Interviewer: How does a small helical binder grip a site made mostly of loops, where arginines lie among histidines, exposed backbone and a few hydrophobic side chains? The target is an alcohol dehydrogenase-like N-terminal domain-containing protein.

Target sequence: MEHRALWYRKFGPPEDCLSLESAPLGPRPEGALRVEMRLAPVNPSDLIPMTGAYRHRVQPPLVAGYEGVGQVVEAPAAYQHLIGQRVLPLRGDGTWQTHIDADPTLAIPVPEDIPDALAARAYINPMAAHLMLKTWPVKDRHVLLTGAGSTCASLLAQWAWQQGARSVTGIYRSESRKAELAAMGVESVSLADAARIREAAKNAGITLDALGGEVGSLILNTMPLGGAFVSYGLLSGRPVMAEAHARETHTRFHMRESLGPMTHQAWQSLFQEVWPKLRAADMLDTDLYNLEDWQAALAAYAKPGSRKPLLNLQA

Starting binder: NKYKKMLKKMKKMVEKLMDMLMKIQKEMEELMIKNGASEEEIAMFRKEMEKIFEVLEEMHIYIDALLSQ

Designer: It has to balance charge, shape and hydrogen bonding. Structures and outcomes here are computed rather than measured, with each effect inferred by comparing predicted interfaces. Each design is judged against the reference, the best so far, which is initially the starting binder.

Interviewer: Take D19Y+I61V. In the binder's first helix, D19 forms a salt bridge with target R55; in its second, I61 rests against target I48. What happens?

Designer: The design ranks far worse. No reliable pose emerges, so its contacts are unknown. Losing a charge pair or shortening a hydrophobic side chain could each be responsible.

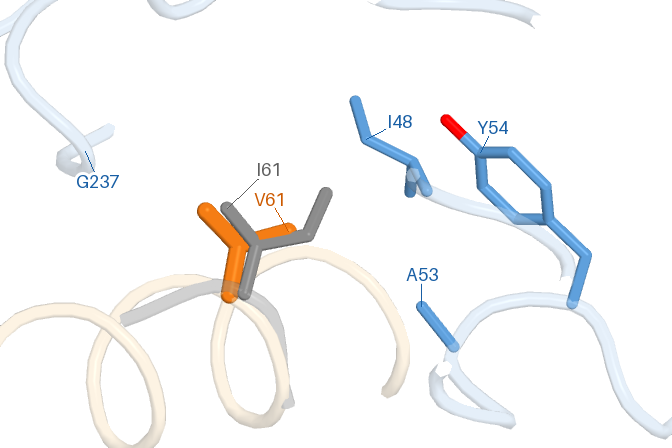
I61V, laid onto the earlier design's pose near target I48, A53, Y54 and G237, with the old side chain gray, the new one orange and target residues blue. The close-ups each come from a single predicted structure, whose polar contacts are dashed; the text counts only contacts that most of the models share.

Interviewer: What about E57K? This second-helix glutamate lies against target Y54 and H56, hydrogen-bonds to H56 and pairs with target R57.

Designer: The modelled interface deteriorates. Lysine meets target A53 and Y54, hydrogen-bonding to the latter, but the links to H56 and R57 go, and binder M18 also leaves H56. A positive charge is probably unwelcome beside that arginine.

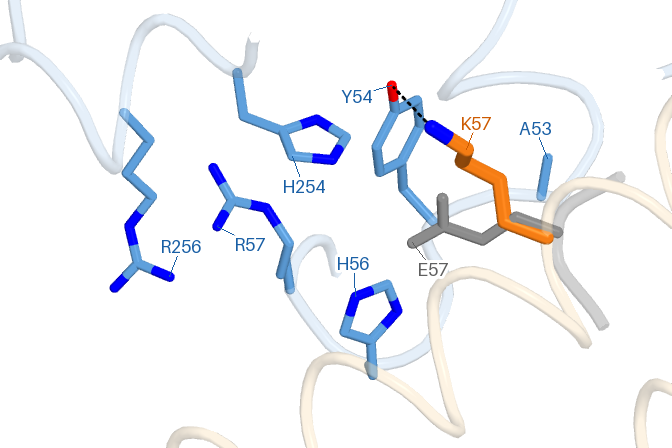
E57K, with target A53, Y54, H56 and R57.

Interviewer: In E50R+I61V, binder E50 starts near the like charge of target E257, and I61 against target I48. How does it fare?

Designer: It is strongly disfavored by the calculation. The new arginine pairs with target E257, but binder E54 loses its bridge to target R252 and ends up near E257 itself. Valine only grazes target I48, A53 and G237. Both designs containing I61V fall sharply, suggesting that isoleucine's extra reach matters, though neither isolates it.

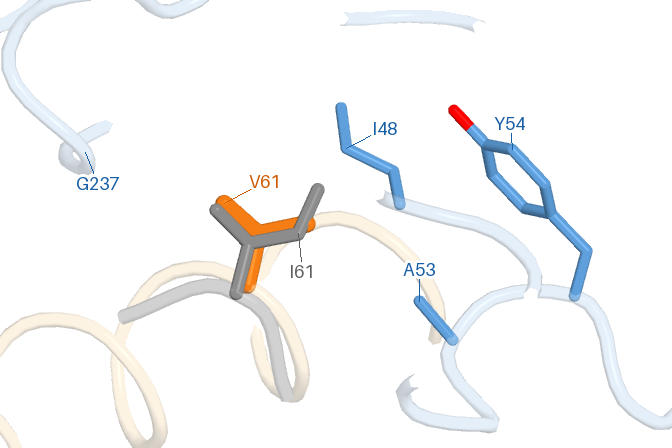
I61V, with target I48, A53, Y54 and G237.

Interviewer: And M18L+E57Y? Binder M18, in the first helix, touches target R55 and H56, while E57 has its links to target Y54, H56 and R57.

Designer: This is predicted to weaken binding greatly, and the binder finds no dependable placement. A tyrosine ring may be too bulky there, but the leucine could also contribute.

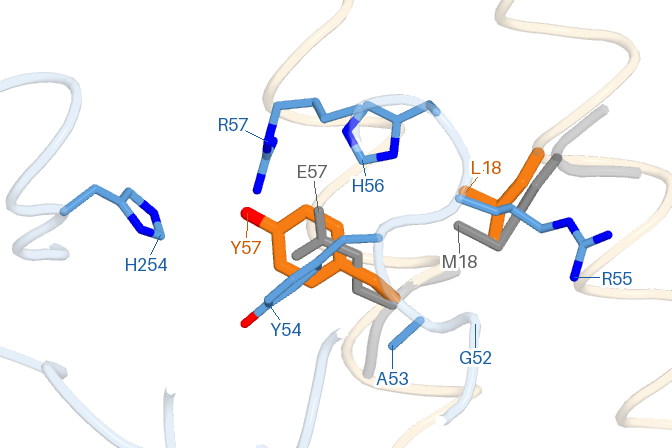
M18L+E57Y, with target Y54, R55, H56 and R57.

Interviewer: M22A+F53S changes a residue on each binder helix, both in contact with target H56. What is the result?

Designer: It ranks worse. Serine still meets H56, while alanine hardly reaches it. The larger hydrophobic side chains probably cover the histidine ring better, although their shares can't be separated.

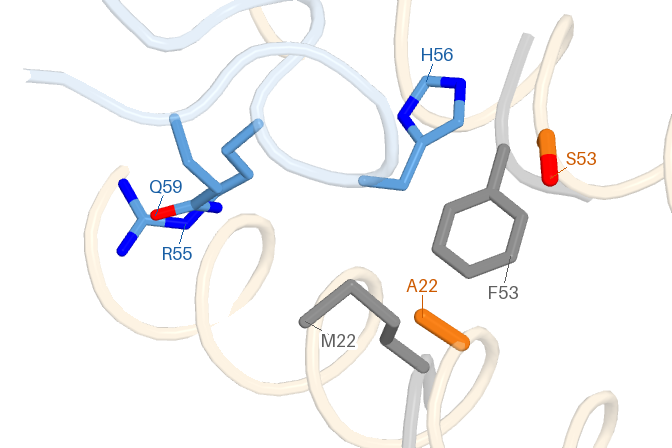
M22A+F53S, with target R55, H56 and Q59.

Interviewer: Binder E15, in the first helix, lies along target R55 and forms a salt bridge with it. What does E15Y do?

Designer: It is expected to hurt badly. Tyrosine touches target G52 and R55 and hydrogen-bonds to the backbone of target T51, and binder H60 gains a bond to T51 too. These apparently fail to repay the lost charge pair.

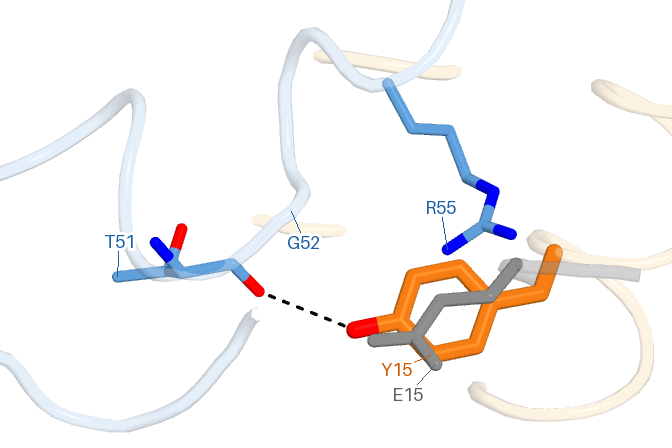
E15Y, with target T51, G52 and R55.

Interviewer: Consider E15W+E54R. Besides E15's bridge to target R55, this replaces second-helix E54, which pairs with target R252 and hydrogen-bonds to target H254.

Designer: The ranking is essentially unchanged, so the reference stays. Tryptophan spreads over target F11, G52 and R55 and bonds to the G52 backbone, while the arginine pairs with target E257. The new interactions may offset the old, so those glutamates aren't the only workable arrangement.

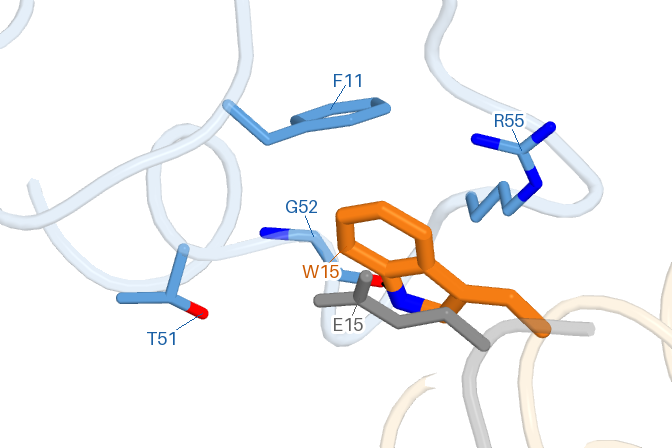
E15W, with target F11, T51, G52 and R55.

Interviewer: How about E15Q+M22Q, where binder E15 pairs with target R55 and M22 leans on target H56?

Designer: The calculation disfavors it. Q15 keeps touching R55 without a salt bridge; Q22 touches H56 and bonds to its backbone. Either the missing charge or the more polar side chain at 22 could explain the loss.

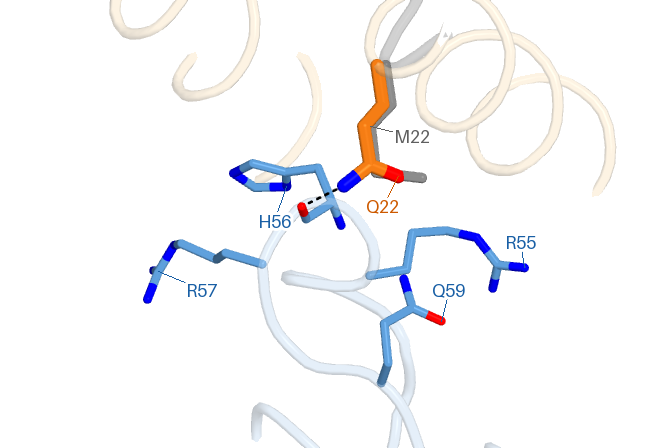
M22Q, with target R55, H56, R57 and Q59.

Interviewer: E15R reverses the charge on that same binder partner of target R55. Where does it land?

Designer: It ranks worse. The arginine bonds to the target's T51 backbone but lies against R55, where repulsion is likely, and binder E54 loses its packing with target R252. The contacts don't explain why tyrosine costs more than charge reversal.

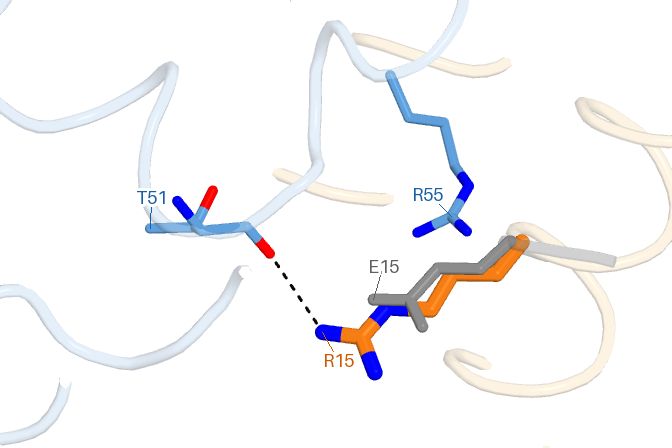
E15R, with target T51 and R55.

Interviewer: Take E58L+Q69E. Second-helix E58 touches target L234, and Q69, at the binder's tail, has no consistent partner.

Designer: The modelled interface improves, and this becomes the reference. Leucine keeps the L234 contact, and E69 forms a salt bridge with target R238. A nonpolar neighbor plausibly suits L234, and an acid suits R238, but neither replacement can claim the gain alone.

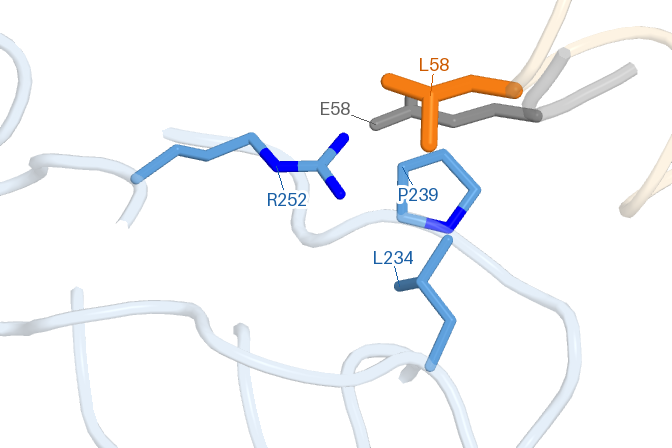
E58L, with target L234, P239 and R252.

Interviewer: What follows from A65T? That alanine, late in the binder's second helix, sits against target G237.

Designer: It is predicted to strengthen binding and is carried forward. Threonine keeps the contact and adds a hydrogen bond to the G237 backbone, although binder L58 slips away from target L234. Glycine leaves its backbone accessible, which probably suits a short side chain bearing a hydroxyl.

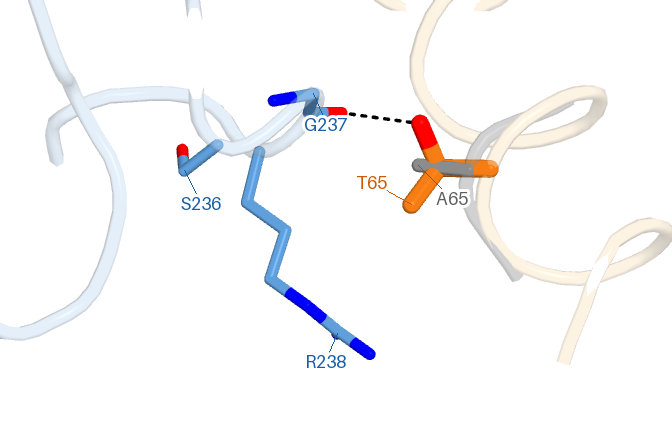
A65T, with target S236, G237 and R238.

Interviewer: Now M18T+E57V. Binder M18 touches target R55 and H56; E57 touches target Y54, bonds to H56 and pairs with target R57.

Designer: The calculation favors it, so both replacements join the reference. T18 retains only R55, V57 nestles against target A53 and Y54, and binder I61 loses contact with A53. Valine may fit this tight spot without the cost of burying a charge, but the threonine could equally be helping.

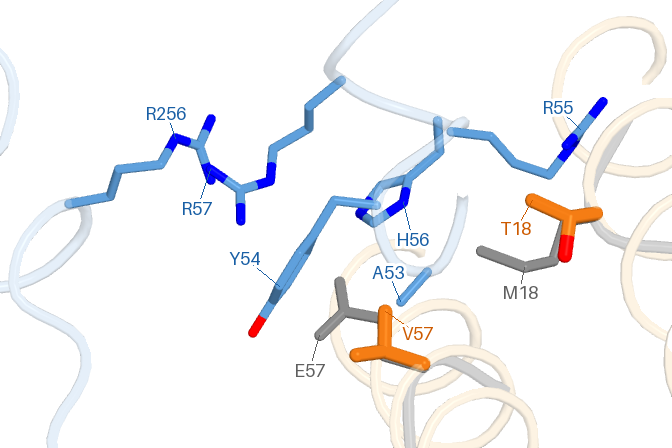
M18T+E57V, with target A53, Y54, R55, H56 and R57.

Interviewer: Binder L58 now only brushes target L234 and R252. What does L58V change?

Designer: The design ranks about level, and leucine stays. Valine makes contact with target L234 and P239 for no clear gain, suggesting that this position tolerates either hydrophobic shape.

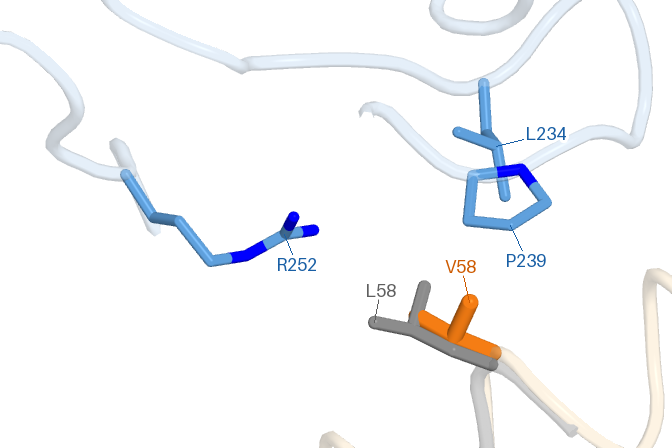
L58V, with target L234, P239 and R252.

Interviewer: And D19L+V57I? Binder D19 pairs with target R55, and V57 lies against target A53 and Y54.

Designer: The modelled interface deteriorates sharply. L19 has no stable partner, I57 additionally reaches target H56, and binder E54 loses its hydrogen bond to target H254. The missing salt bridge is a suspect, as with D19Y, but crowding by isoleucine is also possible.

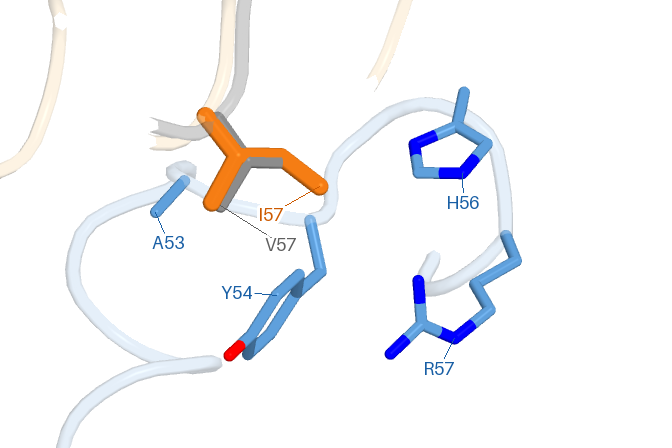
V57I, with target A53, Y54, H56 and R57.

Interviewer: In E15L+E69A, the binder's old residues form salt bridges with target R55 and R238, respectively. What is predicted?

Designer: A large loss of binding strength is expected. Leucine still touches R55, while alanine makes no lasting contact. Binder H60 gains hydrogen bonds to target T51, which apparently can't make up for the lost charge pairing.

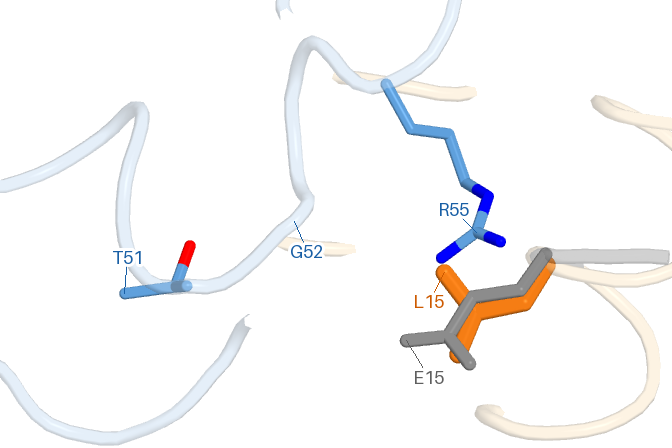
E15L, with target T51, G52 and R55.

Interviewer: Binder K11, in the first helix, just skims target T51. How does K11Y do?

Designer: It is expected to hurt. Tyrosine bonds to the T51 backbone, and binder H60 gains bonds to target T51 and the backbone of target A53. The contacts don't account for the decline; extra hydrogen bonds need not mean a better fit.

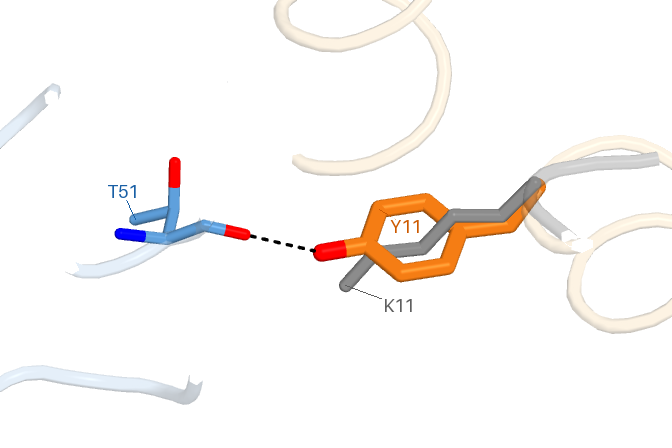
K11Y, with target T51.

Interviewer: What about E54A+Y62L? Binder E54 pairs with target R252 and bonds to target H254, while second-helix Y62 rests on target R238 and P239.

Designer: That ranks worse. Alanine has no steady partner, and leucine scarcely touches target G237 and R238. Binder H60 trades its packing against target T51 for bonds to the backbone of T51 and target A53, and binder I61 leaves target I48. The smaller side chains may let the helix shift.

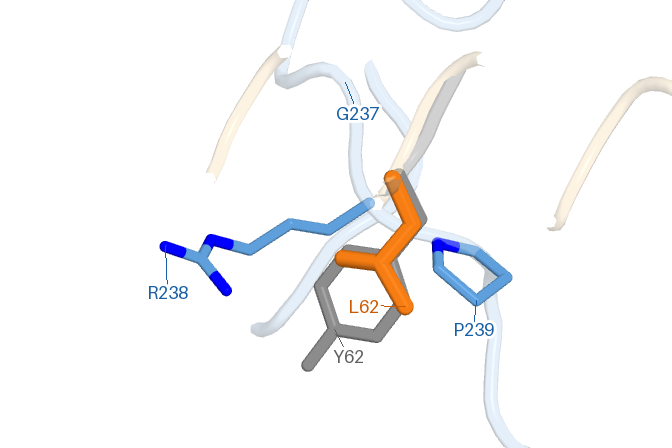
Y62L, with target G237, R238 and P239.

Interviewer: Which design is best overall?

Designer: The one carrying M18T+E57V+E58L+A65T+Q69E. It ranks far better than the start and has a confidently predicted interface, though whether it really binds is unknown.

Final binder: NKYKKMLKKMKKMVEKLTDMLMKIQKEMEELMIKNGASEEEIAMFRKEMEKIFEVLVLMHIYIDTLLSE

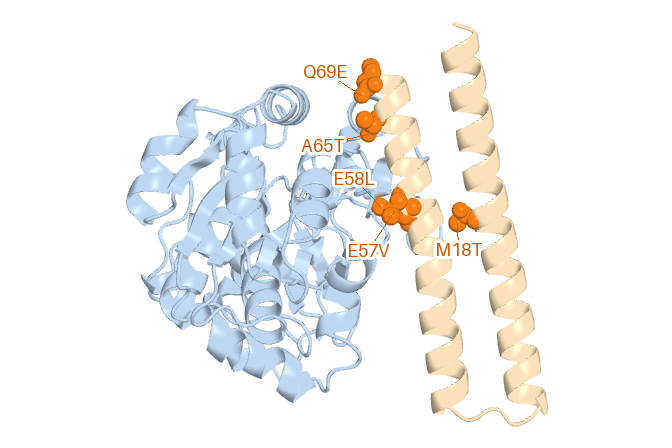
The whole final complex, with the target pale blue, the binder pale orange and side chains that differ from the start as orange spheres.

Interviewer: So what does this target want from a binder?

Designer: The predictions favor acids facing its arginines: binder E15 and D19 at target R55, E54 at target R252 and H254, and E69 at target R238. Tryptophan at 15 with arginine at 54 is a roughly equal alternative.

They also favor closely fitted side chains between those charges. Binder M22 and F53 cover target H56, T18 touches target R55, and compact V57 meets target A53 and Y54. Binder H60 lies along target T51 to A53, I61 reaches target I48, L234 and G237, and Y62 covers target R238 and P239. Binder position 58 accepts leucine or valine. The clearest single gain is the threonine at 65, bonding to the target's G237 backbone; many other preferences rest on paired replacements and are less certain.

The calculations argue against lysine at binder position 57, arginine or tyrosine at 15, and tyrosine at 11. More tentatively, avoid removing the acid at 19, shrinking 22, 53, 61 or 62, or giving up a salt bridge merely for another hydrogen bond to the target's loop around T51.